Minibinder design against a dihydrodipicolinate synthase family protein

The binder covered a mostly helical surface on a dihydrodipicolinate synthase family protein from Alteromonadaceae. Small threonine, alanine and proline side chains lay between arginines there, alongside an aspartate-bearing loop and a helix near the end of the chain. All structures and binding outcomes here were predicted, with no affinity measurements behind them.

Target sequence: MIFSGLSGFPITPIKDGRADIDTLSAIVRHVDASGLDSIGVLGSTGSFAYLNQLERERVMACWSKATTPWIGGVSATSSHEALLNCQLAHKHGAKGVIANAFAYVPLRNNELTKYFLDIAEHSPLPVCVYDNPVTTGQALSYDVIARLAEHPNIQAIKMFAQQNNQAQHASLSSLNINAGYAVDAFCCDAMIGGASAWYSTLAGTVPELLVPIMNAIKTKDVTKARRLNTALAPLYQLMRTHSGYRVVHALANQRGWQCELPSPLIMPDLGDVSLDAYISSAYQMVCPNDR

Starting binder: MALTLDEKFDIAYDVTEYVFKSDAARLHYWKLELLELLEQFDDDDEEAAEAAAEEIEAVLARKEKKSSSGLFAQLREQLAEILEERRRR

Predicted starting complex, target first:
């Protein structure tokens, strides 16, 4: 099952408006070796909206070398273009696709339903529906989600985790669909509560900080998982302040993965926070008896 | 099963002392965190916001008694300032 566990969503490094393949190759090597359950390529964090189809194929071709299963972002403003992106993802070895609606003209519920069903009917790969109200202006209604869950090629939904994810997750329990969540700050508890997947912005750039949390969850060490997750609170605050998108680009630069944000976005100053201090020491202080 | 507020403050104290390079940055982080905790109650229910603030104050007061660090006294002062500003709006 491709739509389960910890799925890291890396950036696509951009230089002069194009994908920087040399830097991307370094990211691919690091992330593929990291212990993620899957990789989300060309999601929102992967800058799909800033890259044309030629550039998106260049990115997918780099990920074809990964041994970790990966999910290809295929979102587009039309079903036709999204289906071309599904073919490219399949060509380059993706194991699933993920799509959100992305529209200039606001879509009605029946048009949202048609968009996702067009993709599901014709995609050569299983589909995760990404319910992203930022790009559609409204969350998918329960009736739309229920209709989509009936299609056998729609295997998963990705949603923004609410702080009270247990009620949110329970509301989907009668549907035949794997519900997984984004918003890293709420996903540890979502996974403890039975969510199928954690679609993580941070794990695509700093998987070292999130893989141990997921390992604790997998071994049912809920206390350890919660302590490790609480240790990430300063990073979660930066993500609320600057957006997760901007923060992970700044963290990538700290890692030596030089990248720009697409103009007019401005790289945030993360201040005095040290990624090296996080990786080397912070978890030892919170879990001193980790043996 | 869920971490208590006490436990969360202990973890945050340990982590922030290490991952921030300055005391000013650490206190700024904490001010923003306290503001965010209280802003989630701002629109509907002053009673809920006051109850949350009382719980945070009680935790900080207990930790100040047990700590040789001035951090918790500073956090209690920041909480009081935030509540005063909130009451004026």
């Amino acid at each position: 099952m491709i739509f389960s566990g910890l799925s890291g969503f890396p950036i696509t490094p951009i230089k002069d408006g194009r994908a920087d393949i040399d830097t991307l190759s370094a990211i691919v090597r690091h992330v593929d070796a990291s212990g993620l359950d899957s990789i989300g390529v060309l999601g929102s964090t992967g800058s799909f909206a800033y890259l044309n189809q030629l550039e998106r194929e260049r990115v997918m071709a780099c990920w074809s070398k990964a041994t970790t299963p990966w999910i290809g972002g295929v979102s587009a403003t039309s079903s036709h273009e999204a289906l071309l992106n599904c073919q490219l993802a399949h060509k380059h070895g993706a194991k699933g696709v993920i799509a959100n609606a992305f529209a200039y003209v606001p879509l009605r519920n029946n048009e949202l339903t048609k968009y996702f069903l067009d993709i599901a009917e014709h995609s050569p790969l299983p589909v995760c529906v990404y319910d992203n109200p930022v790009t559609t202006g409204q969350a998918l209604s329960y009736d739309v989600i229920a209709r989509l869950a009936e299609h056998p090629n729609i295997q998963a939904i990705k949603m923004f985790a609410q702080q009270n994810n247990q009620a949110q997750h329970a509301s989907l329990s009668s549907l035949n669909i794997n519900a997984g969540y984004a918003v890293d700050a709420f996903c540890c508890d979502a996974m403890i509560g039975g969510a199928s997947a954690w679609y993580s912005t941070l794990a695509g750039t700093v998987p070292e900080l999130l893989v141990p949390i997921m390992n604790a969850i997998k071994t049912k060490d809920v206390t350890k998982a919660r302590r490790l997750n609480t240790a990430l609170a300063p990073l979660y605050q930066l993500m609320r302040t600057h957006s997760g998108y901007r923060v992970v680009h700044a963290l990538a630069n700290q890692r030596g993965w030089q990248c720009e944000l697409p103009s007019p976005l401005i790289m945030p100053d993360l201040g005095d926070v040290s990624l090296d201090a996080y990786i080397s020491s912070a978890y030892q202080m919170v879990c001193p008896n980790d043996r | 099963m869920a971490l208590t507020l006490d436990e969360k403050f202990d973890i945050a104290y340990d982590v922030t002392e290490y991952v921030f390079k300055s005391d000013a940055a650490r206190l700024h982080y904490w001010k923003l965190e306290l503001l965010e905790l209280l802003e989630q109650f701002d629109d509907d229910d002053e009673e809920a916001a006051e109850a949350a603030a009382e719980e945070i104050e009680a935790v900080l007061a207990r930790k100040e008694k047990k700590s040789s660090s001035g951090l918790f006294a500073q956090l209690r002062e920041q909480l009081a300032e935030i509540l005063e500003e909130r009451r004026r709006r």

At the start, the binder's N-terminal loop met target R226 and R227, and its first helix lay over target T230, A231, Y278 and M285. The following loop held target D272, and the second helix faced target P234, Q237 and R240. Each variant was made from, and compared with, the best design so far, called the template. All mutations were in the binder.

1. Y29->I underperformed in silico and was dropped. In the second helix, the tyrosine had rested on target A233, P234 and Q237, with a backbone hydrogen bond to Q237. Isoleucine reached only P234 and L238, and binder E39 replaced E33 in a salt bridge to target R240. A branched side chain probably covered this patch less well than a flat ring.

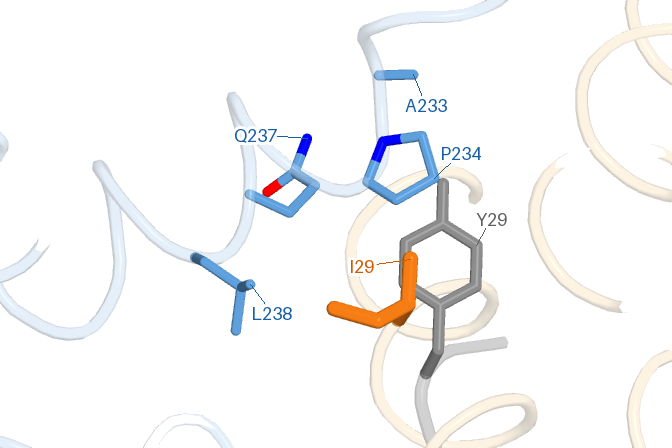
Y29->I, with the old side chain in gray, the new one in orange, and target A233, P234, Q237 and L238 in blue. Throughout, dashed lines are the polar contacts of just the one model drawn; only those that persist from model to model count as bonds in the text.

2. With K8->L, the modelled interface deteriorated, so the lysine stayed. Both side chains leaned on target T230 from the first helix, and the contacts offered no explanation for the decline.

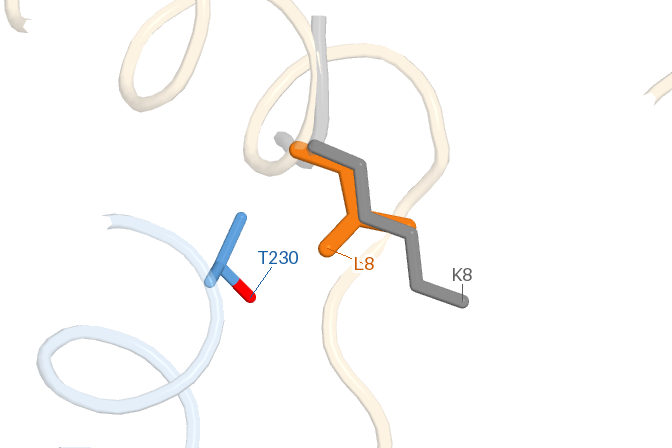
K8->L beside target T230.

3. Y18->Q was expected to enhance affinity and gave a new template. Glutamine touched target M285 from the first helix, as tyrosine had. The ring was apparently unnecessary for that contact, though why the smaller polar residue did better was unclear.

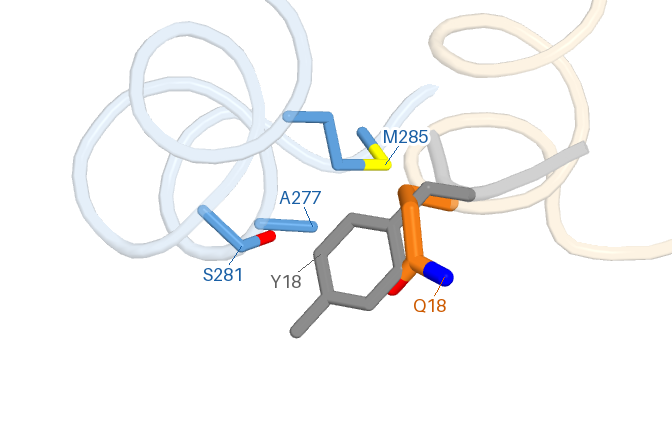
Y18->Q with target A277, S281 and M285.

4. Q18->K + A25->N + Y29->F + E36->Q outperformed the template in silico, and all four were carried forward. Binder position 18 moved from target M285 to S281. In the second helix, N25 hydrogen-bonded to target D272, which alanine had only grazed. Binder F29 kept the tyrosine's contacts and added target A233, while binder Q36 met target R240 with a hydrogen bond instead of a salt bridge. An amide suits a carboxylate, and a nonpolar ring suits alanine and proline, but no single mutation could be credited.

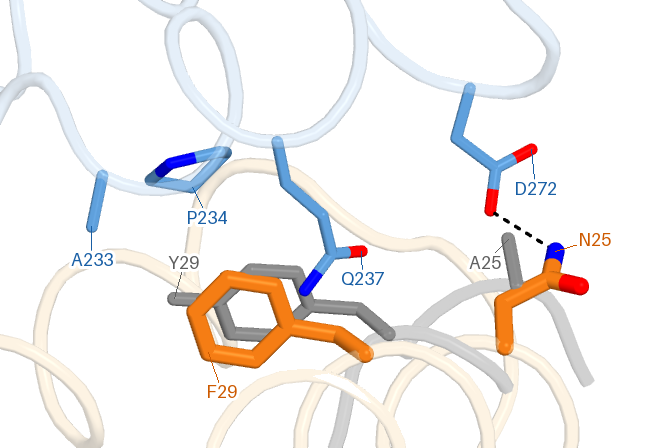
Y29->F + A25->N with target A233, P234, Q237 and D272.

5. V15->F + K21->R + L32->A + Q40->R made the modelled interface deteriorate sharply, and the template stood. In the first helix, valine had sat among target A231, P234, Y278 and M285. Phenylalanine lost P234 and reached S281 and A282, while binder D14 and K18 lost their packing on target M285 and S281. The other mutated positions kept their contacts, so crowding at position 15 was a plausible but unisolated cause.

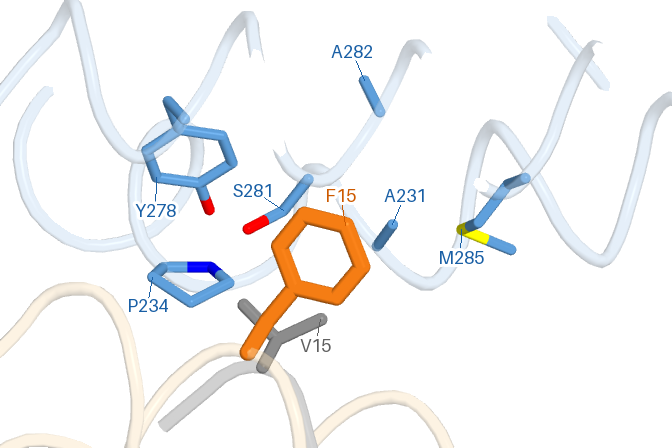
V15->F among target A231, P234, Y278, S281, A282 and M285.

6. The modelled interface improved with A12->L, which joined the template. Alanine had made no lasting contact from the first helix, whereas leucine reached target T230, possibly covering its methyl group. That apparently outweighed the packing lost by binder K8, V15 and Q36 on target T230, Y278 and R240, respectively.

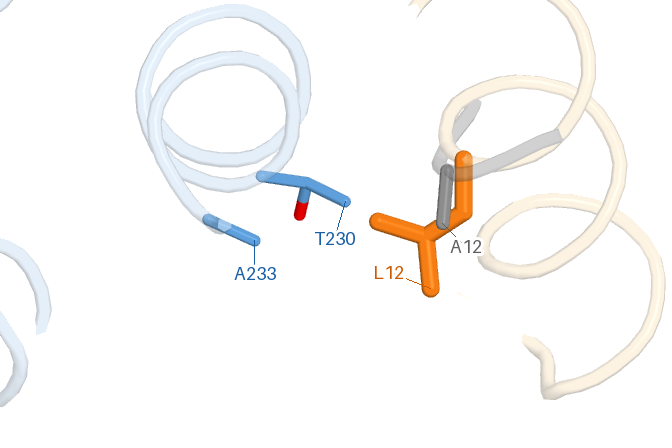
A12->L near target T230 and A233.

7. L32->G left predicted affinity about the same and was not adopted. Leucine had lain against target Q237 from the second helix, while glycine only brushed Q237 and R240. Binder V15 regained target Y278, so the lost packing may have been either minor or offset.

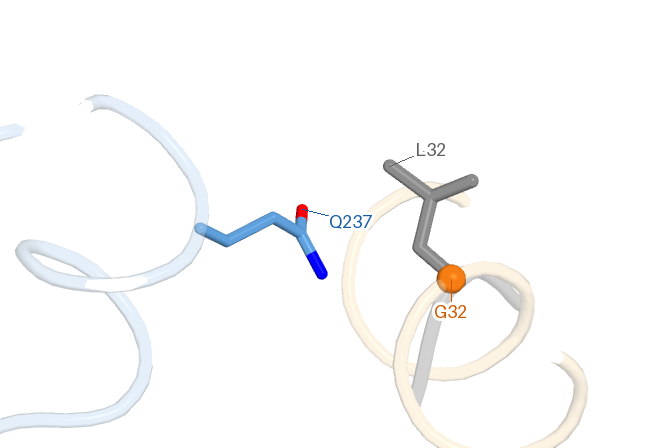
L32->G beside target Q237.

8. K8->F + L12->A + H28->R + F29->Y was expected to reduce affinity and was discarded. Binder F8 settled on target T230 and A233, but position 12 let go of T230. Binder Y29 kept the ring packing without the backbone hydrogen bond to target Q237, and position 28 stayed out of contact. Undoing the favorable leucine probably contributed, although the other mutations could not be excluded.

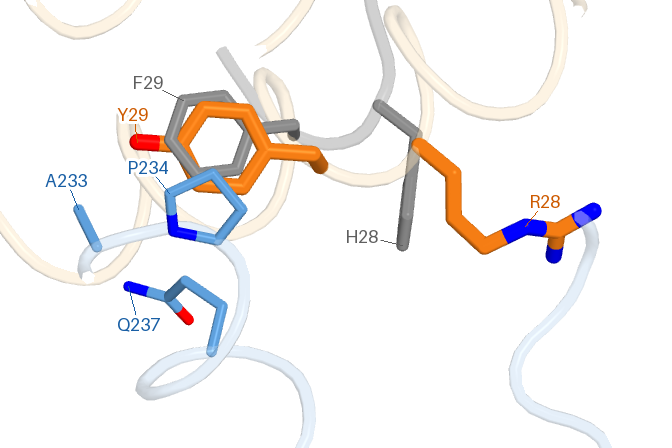
F29->Y + H28->R with target A233, P234 and Q237.

9. Q78->A roughly matched the template in silico and was not kept. This position lay in the fourth helix, where neither residue engaged the target.

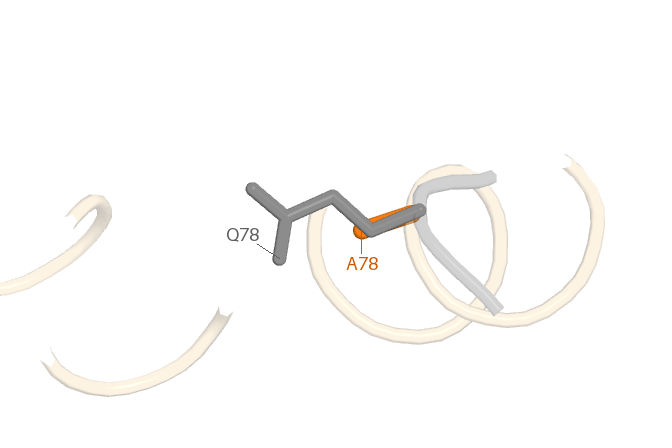
Q78->A, with no target residue near enough to show.

10. D14->S made little difference to predicted affinity, and the aspartate remained. Its contact from the first helix to target M285 faded with the shorter serine, suggesting that it had contributed little.

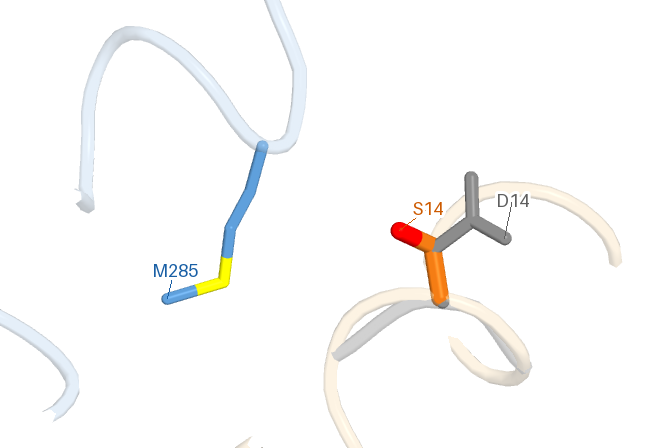
D14->S beside target M285.

11. Q36->D performed about as well as the template in silico, without replacing it. Glutamine in the second helix had hydrogen-bonded to target R240. Aspartate, despite its complementary charge, made no stable contact, perhaps being too short. The bond appeared dispensable.

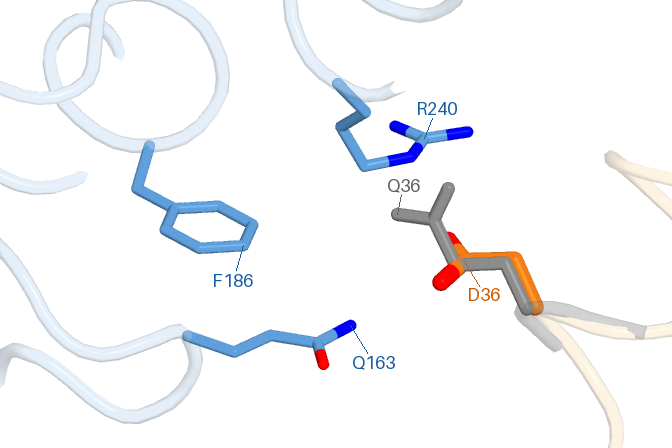
Q36->D with target Q163, F186 and R240.

12. I11->A + K18->E + N25->A + E33->F underperformed in silico and was set aside. In the first helix, A11 retained target T230 but lost R227 and A231, and binder E18 gave up packing on target S281 and M285. In the second, A25 lost the hydrogen bond to target D272, while binder F33 traded polar bonds to target Q237 and R240 for contact with A233. Any of these losses could have mattered.

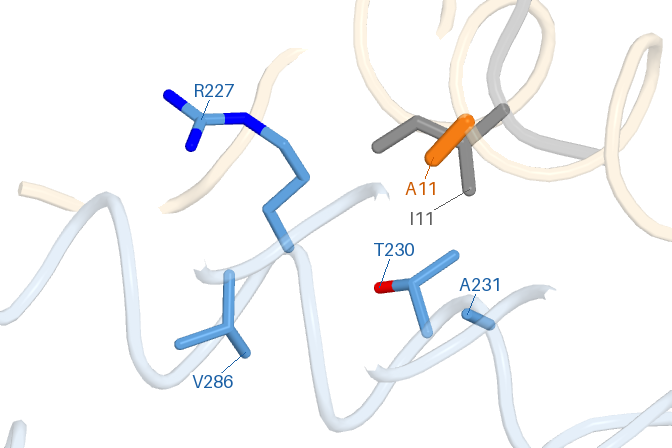
I11->A with target R227, T230, A231 and V286.

13. With L35->R, predicted affinity held steady and the template was retained. Although in the second helix, neither residue kept contact with the target, so the added charge found no partner there.

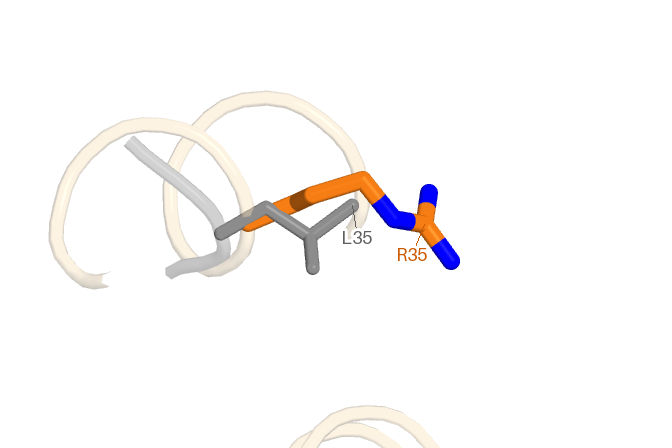
L35->R, with no target residue close enough to draw.

14. V19->N + K21->S + L32->D + E33->L was expected to reduce affinity and was not carried forward. Binder N19 kept target Y278 but exchanged V273 for A277, and neighboring binder K18 lost its packing. In the loop, binder S21 added a hydrogen bond to target D272. Binder D32 took over the bonds to target Q237 and R240 that position 33 had surrendered. The new polar contacts apparently failed to make up for the losses, whose separate effects were unresolved.

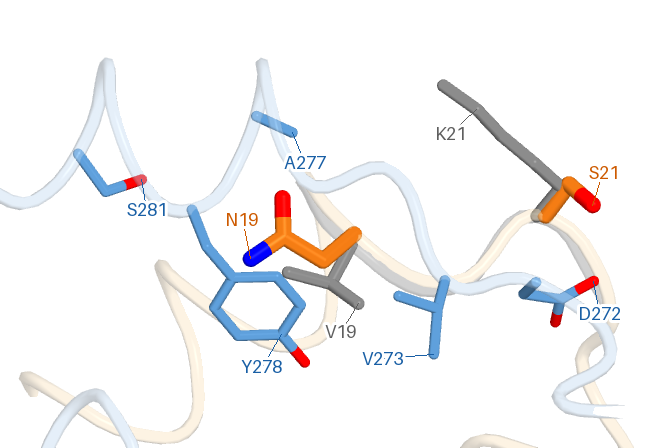
V19->N + K21->S with target D272, V273, A277, Y278 and S281.

15. S22->K was essentially neutral in silico, so serine stayed. Both residues made a backbone hydrogen bond from the loop to target D272, which may explain the tolerance for a different side chain. Binder K18 lost target S281 at no evident cost.

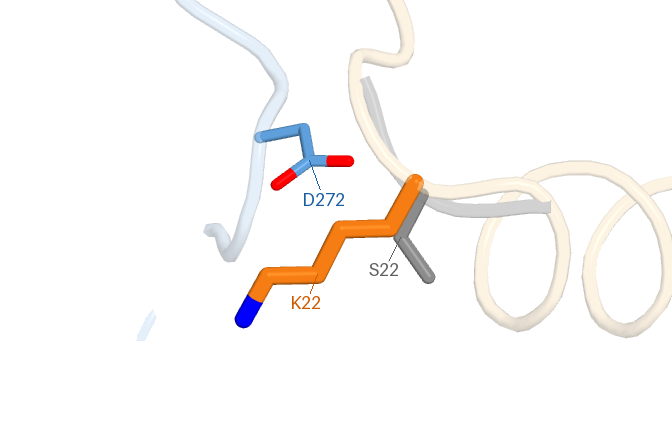
S22->K beside target D272.

16. H28->Y was expected to leave affinity much as it was, and the template did not change. Histidine had no persistent contact from the second helix, and tyrosine only skimmed target Q237, probably too lightly to matter.

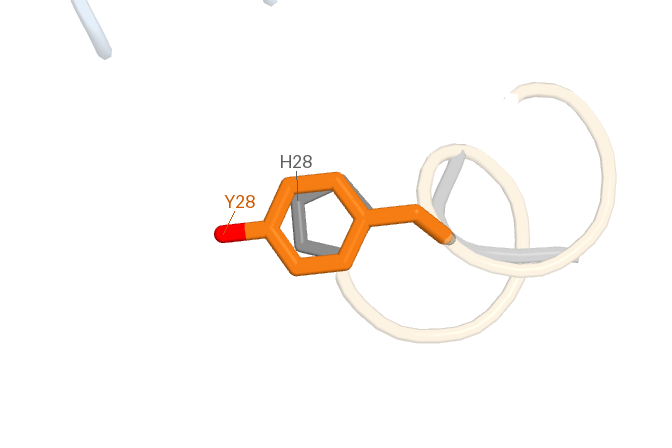
H28->Y, with no target residue drawn.

17. I11->Y underperformed by a wide margin in silico and was rejected. Tyrosine still met target R227 and T230 but lost the isoleucine's contact with A231. Binder L3 also came off target R227, and binder K18 off target S281. The large ring probably fitted poorly here and disturbed the seating of the first helix.

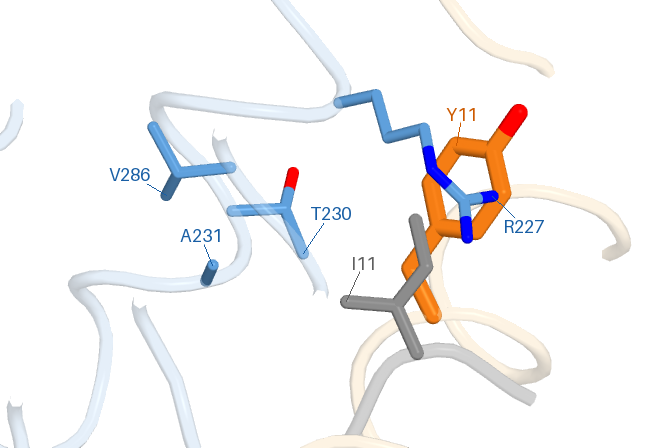
I11->Y with target R227, T230, A231 and V286.

The best design was variant 6, carrying A12->L + Y18->K + A25->N + Y29->F + E36->Q relative to the start. It far outperformed the starting binder in silico, and its interface was predicted with confidence.

Final binder: MALTLDEKFDILYDVTEKVFKSDANRLHFWKLELLQLLEQFDDDDEEAAEAAAEEIEAVLARKEKKSSSGLFAQLREQLAEILEERRRR

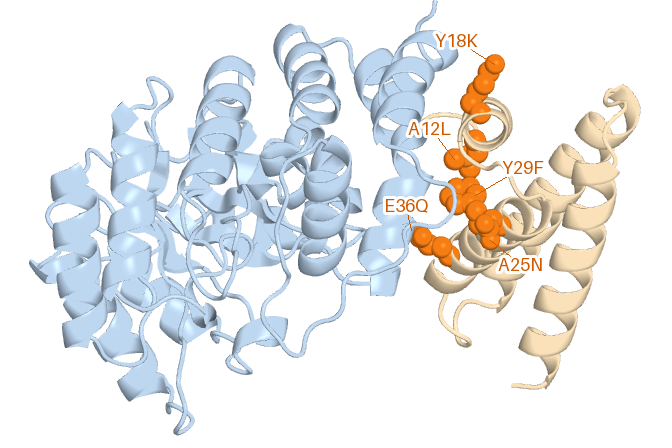
The final complex, with the target in pale blue, the binder in pale orange and side chains that differ from the start as orange spheres.

Against this target, the predictions favored medium-sized aliphatic side chains along the binder's first helix: I11 on target R227, T230 and A231, and binder L12 on target T230. Binder V15, on target A231, P234 and M285, and binder V19, on target V273 and Y278, fitted that pattern but were changed only in combinations. At binder position 18, glutamine was preferred to tyrosine, and lysine belonged to a favorable set.

The predictions also favored an aromatic ring at binder position 29, over target A233, P234 and Q237. Polar partners completed the interface, with support only from combined mutations: binder N25 joined the loop in holding target D272, and binder E33 bonded to target Q237 and R240. Binder positions 14, 22, 28, 32, 35, 36 and 78 tolerated the single substitutions tried. The changes to avoid were tyrosine at 11, isoleucine at 29, leucine at 8 and, less certainly, a bulky ring at 15 or a nonpolar residue at 33.